Our starting design was a helical minibinder of 88 residues, set against the strands and loops of a DUF5655 domain-containing protein from Candidatus Marsarchaeota group 1. All structures were predicted, and each effect came from comparing modelled interfaces, with nothing measured.

Target sequence: MSVVFDRLPEEKKKLVSQIRAAIMELDKDILEQVRPHRIVYSKGFAMRDFAELVLERGKVVLRTLSRNYTKTIEIRSAEDIEKALQEAKSALLFV

Starting binder: SALRDYNFSARQLALLLKFLRRAARRMGGREYERAARAVERALLEAGGEVPAEDEEVTDEEMYEMVREQGMSNREFMRFVDELIRENA

This is the structural model for those sequences.
């Protein structure tokens, strides 16, 4: 887990682990890159992100890039994970 | 260092360098640039030629190199993360 997520309460760390695993299941060619303050997702070795997991003002958020637009989904519960996955799937189409 | 764990050839170091330069351009951040400079030094020490700054690597070349090292793509990215941390 990246350094920024290590300080989260255990409940939120579980959510982070759950969303990370779920994103990696979307496609066999998704690569995860753990950076000091965020986690970035790309397909293949193109190194163009379609999603990132970041801590903003104490909140775990997933950002997706879709045709020059970003969407931000706060991950508060397992229900938010399903919303985030739908947005990540949508963003993945434009990679 | 993480580079020594995998015994890259000069050709493979050149591919890795091109990949890190691509990552620096596309994702941003000084960490990729620092890692690229470390790989460049290793490439020169191995007697290899340094590719031009704008020379690209293909996905196929990267997949081949990663397989040659006996790594999964995800293991390779963990190696890249470690290389970045070493050169932070």

The binder's Phe19, Met62, Tyr63, Asn73 and Phe76 surrounded the target's loop residue Phe45, while its first helix lay over the target's Met47. Its second and fourth helices reached the strand running from Ile30 to Arg35. Each variant was compared with the best design up to that point, which I'll call the reference.

We began with F19V and R74Q, which together were predicted to diminish binding. In the reference, Phe19 touched the target's Phe45 and Met47, and Arg74 hydrogen-bonded to the backbone of its Met24 and Ile30. The variant could not be placed reliably. Both shorter side chains may have lacked reach, but we cannot separate their effects.

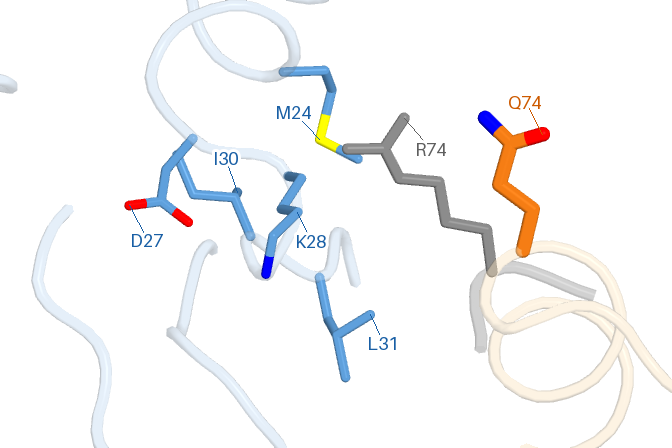
R74Q laid onto the earlier pose near target Met24 and Ile30, with the old side chain gray, the new one orange and target residues blue. In every panel, a dashed line is a polar contact in that particular model; the description keeps to bonds found in a majority of the models.

R22Q with D81R also underperformed in silico. Arg22 had hydrogen-bonded to the backbone of the target's Phe45, and Asp81 to that of Val34. One substitution removed a charge and the other reversed one, and either might explain why no dependable pose emerged.

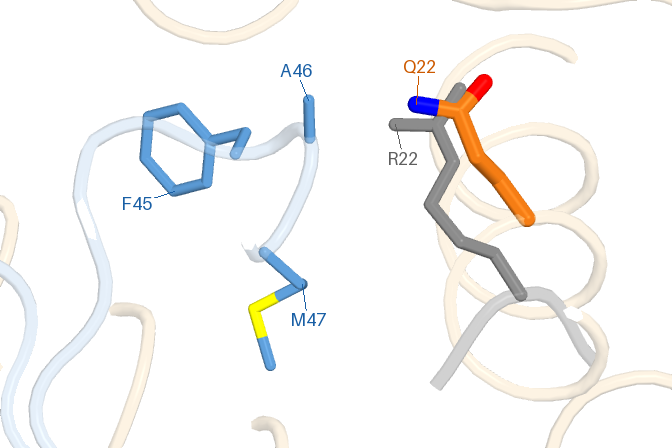
R22Q beside target Phe45, Ala46 and Met47.

F76Y, in the fourth helix, was predicted to be harmful. Phe76 had rested against the target's Phe45, and with tyrosine the docking became uncertain. Perhaps this greasy pocket had no room or partner for a hydroxyl.

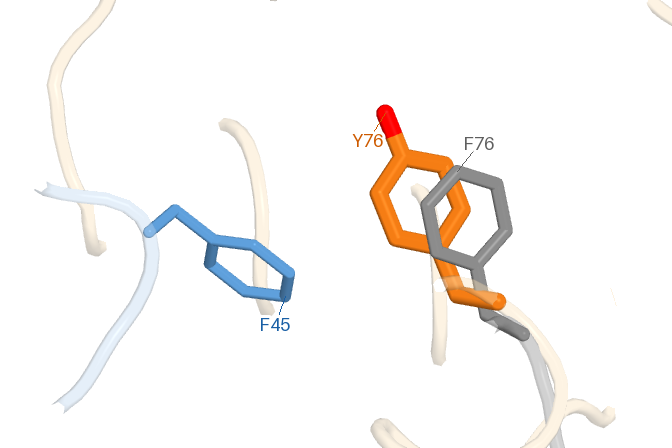
F76Y beside target Phe45.

With A23R and M77Q, the modelled interaction got weaker. Ala23 and Met77 had both touched the target's Met47, and Met77 its Leu31 too. The variant found no convincing pose, plausibly because polar groups had entered a nonpolar patch, though neither substitution was tried alone.

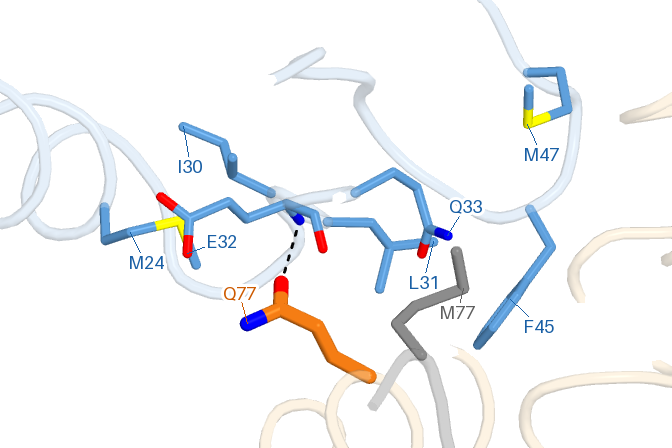
M77Q among target residues including Leu31, Phe45 and Met47.

R22W was predicted to be deleterious, and its placement was again uncertain. Arg22 had lain along the target's Ala46 while bonding to the Phe45 backbone. Like the earlier glutamine, tryptophan lacks arginine's long, flexible hydrogen-bond donor, which this loop may favor.

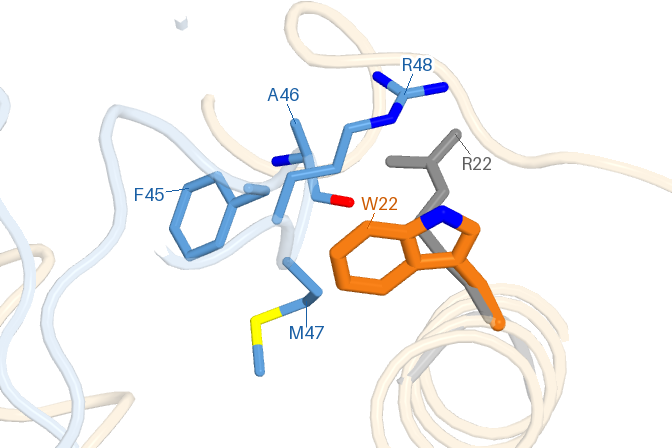
R22W laid onto the earlier pose beside target Phe45, Ala46, Met47 and Arg48.

M27R, at the end of the first helix, was predicted to boost binding greatly. Methionine had made only nonpolar contact, with the target's Val40 and Met47. Arginine kept Met47, formed a salt bridge with Asp49 and hydrogen-bonded to Gln33 and Ser42, while its backbone bonded to Arg35. It seems to have engaged polar partners that methionine could not use. This variant became the reference.

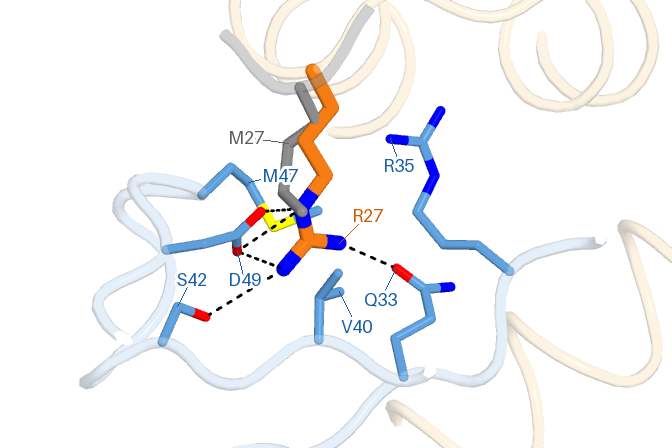
M27R among target Gln33, Arg35, Val40, Ser42, Met47 and Asp49.

G28A with E31A underperformed badly in silico. The backbone of Gly28, in the turn after the first helix, had bonded to the target's Arg35, and Glu31 had formed a salt bridge with that arginine and touched Pro36. Neither alanine held a contact, and the binder's Arg27 lost its bonds to Arg35 and Ser42. The missing charge, a stiffer turn or both could be responsible.

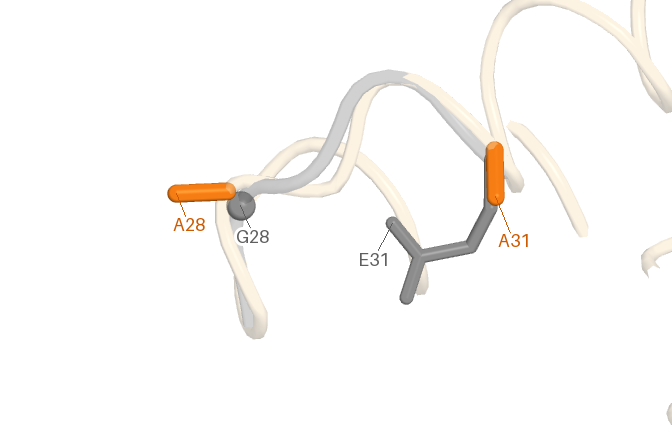
G28A and E31A, with the old binder laid onto the new pose and no target residue close enough to draw.

K18R with I84M was predicted to be helpful. Position 18 had no lasting target contact with either residue. At position 84, isoleucine had only grazed the target's Gln33, whereas the longer methionine settled against it. That is the visible difference, but the credit belongs to the pair, and both were carried into the new reference.

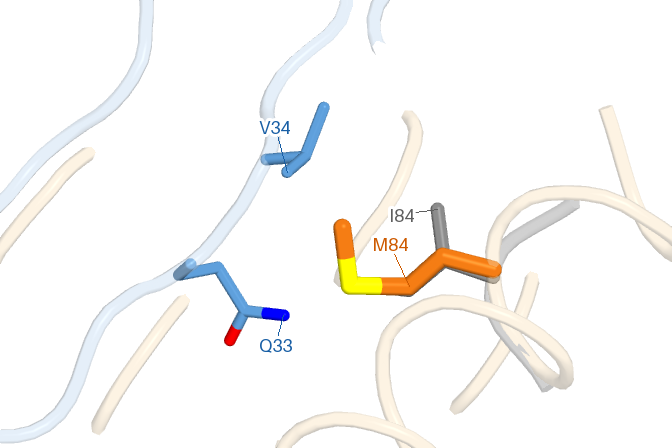
I84M beside target Gln33 and Val34.

Next came D81N, and the modelled interaction got weaker. Asparagine preserved Asp81's hydrogen bonds to the target's Gln33 and the Val34 backbone, but lost the close fit against Val34. A charged carboxylate may accept those bonds better than a neutral amide does.

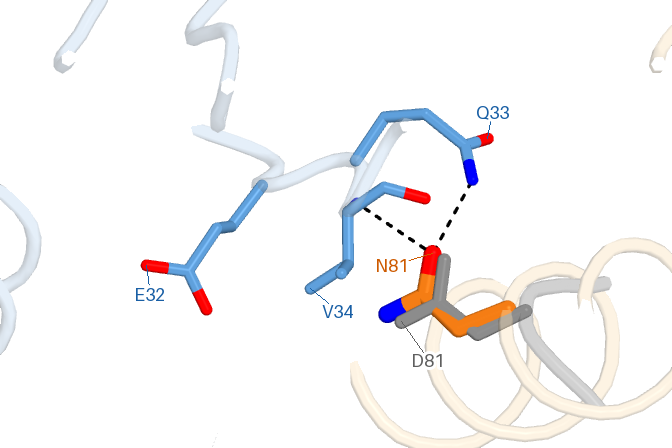
D81N beside target Glu32, Gln33 and Val34.

E75Q was predicted to diminish binding. Neither residue at this fourth-helix position kept in touch with the target. Elsewhere, the binder's Asn73 left the target's Leu31 and Met84 left Gln33, while Tyr32 and Met77 gained contact with Met47. These shifts offer no clear explanation.

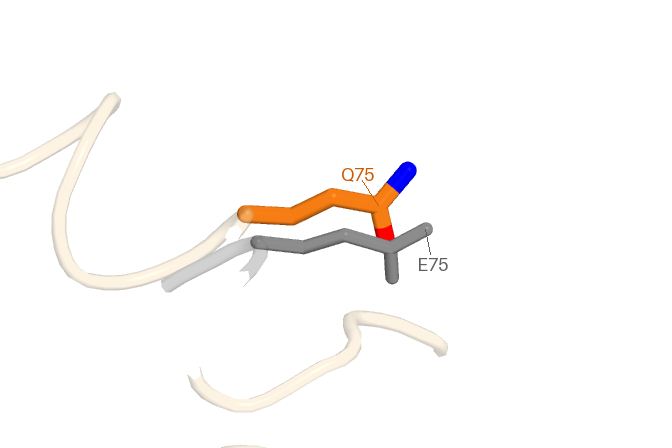
E75Q, with no target residue close enough to draw.

R27Q underperformed the reference in silico. Glutamine still touched the target's Met47 and now bonded to its backbone, but the salt bridge with Asp49 and the bond to Ser42 disappeared. A shorter, neutral side chain apparently could not serve those partners.

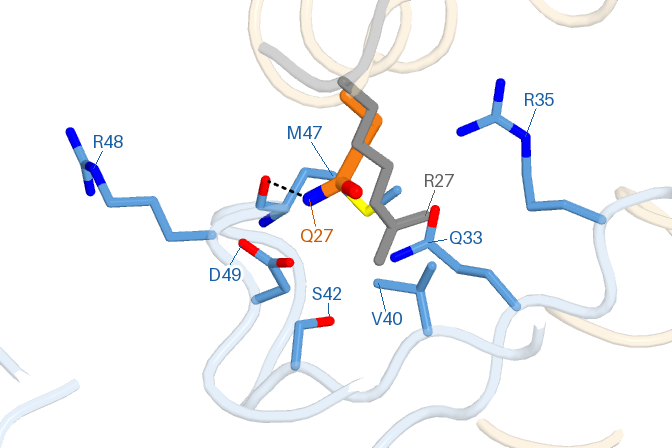
R27Q among target residues including Ser42, Met47 and Asp49.

N73P was predicted to be beneficial. Proline touched the same target residues as asparagine had, Leu31 and Phe45, so the contacts alone do not explain the result. Its nonpolar ring may suit those neighbors better, or it may steady the start of the fourth helix. We carried it forward as the reference.

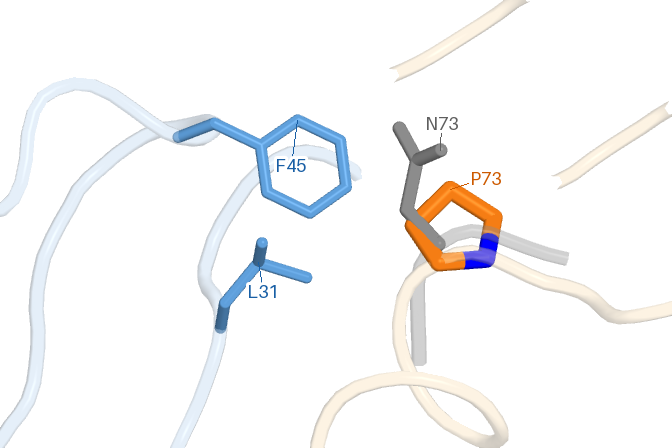
N73P beside target Leu31 and Phe45.

With D81H, the modelled interaction got much weaker. Histidine leaned on the target's Gln33 but lost aspartate's hydrogen bonds to Gln33 and the Val34 backbone. New contacts elsewhere, including the binder's Tyr63 with the target's Asp29, did not compensate. Taken with asparagine and arginine, this suggests a preference for a small, negatively charged acceptor.

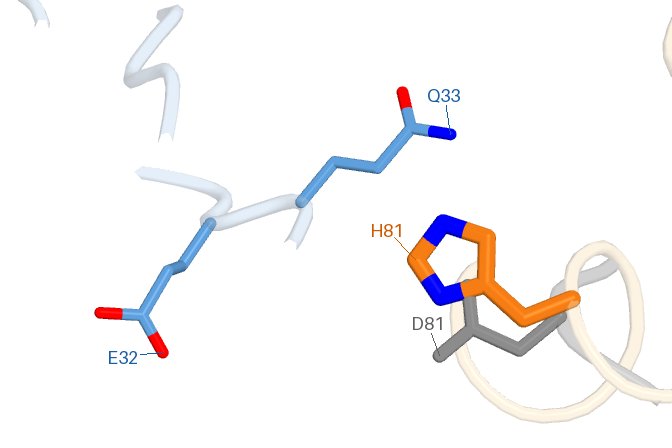
D81H near target Glu32 and Gln33, with the old binder laid onto the new pose.

R26V was predicted to be harmful. Arg26 had sat near the target's like-charged Arg48, but it also lay against that residue and Met47 and bonded to the Ala46 backbone. Valine kept only Met47, and the binder's Arg27 and Tyr32 lost their bonds to Gln33. The arginine's contacts seemingly outweighed any repulsion.

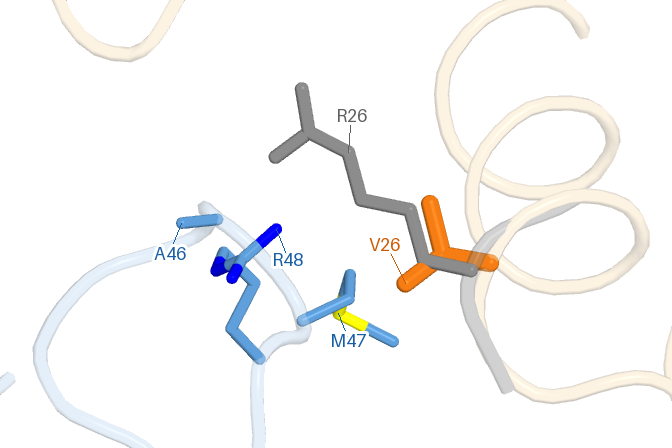
R26V beside target Ala46, Met47 and Arg48.

R27K was predicted to diminish binding sharply. Lysine retained the salt bridge with the target's Asp49, the bond to Gln33 and the contact with Met47. Like glutamine, however, it missed Ser42, and the binder's Gly28 also let go of Arg35. Positive charge alone therefore seems insufficient, and arginine's broad guanidinium group may be needed to join several partners at once.

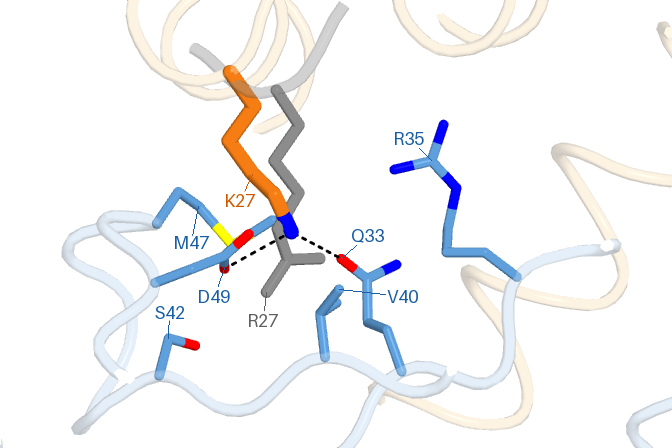
R27K among target residues including Gln33, Ser42, Met47 and Asp49.

P73D with R85F was predicted to be strongly deleterious. Pro73 had sat against the target's Leu31 and Phe45, whereas Arg85 had no regular partner on the target. The variant had no trustworthy pose. A charge beside those hydrophobic residues is a plausible cause, but the new phenylalanine cannot be ruled out.

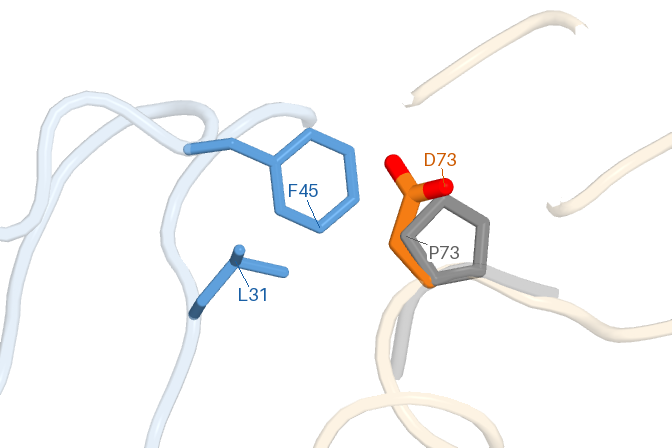
P73D beside target Leu31 and Phe45.

The best design overall thus carried K18R, M27R, N73P and I84M. It far outperformed the starting design in silico, and its interface was predicted with confidence.

Final binder: SALRDYNFSARQLALLLRFLRRAARRRGGREYERAARAVERALLEAGGEVPAEDEEVTDEEMYEMVREQGMSPREFMRFVDELMRENA

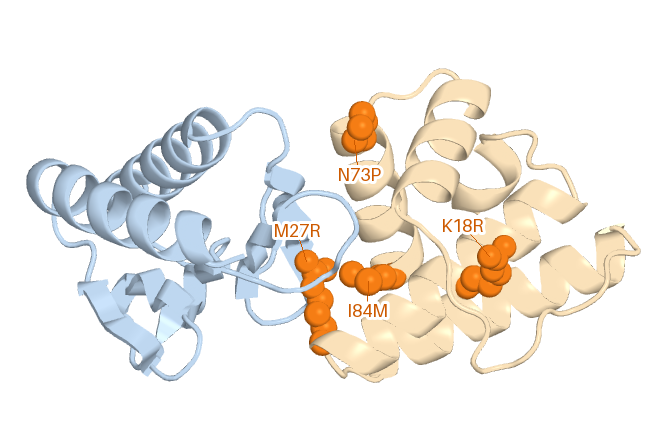
The whole final complex, with the target pale blue, the binder pale orange and side chains that differ from the start as orange spheres.

So what does this target want? The predictions favor a largely nonpolar cradle for its Phe45, Met47 and Leu31, supplied by the binder's Phe19, Ala23, Pro73, Phe76 and Met77. Met62 and Tyr63 line it too, though they were never varied. Around that core, they favor arginine at binder positions 22 and 26 to bond to the target's loop backbone, and above all at 27 to join its Gln33, Ser42 and Asp49. Along the strand, they favor Asp81 for the target's Gln33 and Val34 backbone. Gly28 and Glu31 at the target's Arg35, Arg74 at its backbone near Met24, and Met84 at its Gln33 also look useful, though each was changed only as part of a pair.

The predictions argue against adding polar or charged groups to the cradle and against shortening the arginines that reach the target. They also warn against trusting conservative swaps: lysine for Arg27, asparagine for Asp81, tyrosine for Phe76 and even glutamine for the non-contacting Glu75 all weakened the modelled interaction.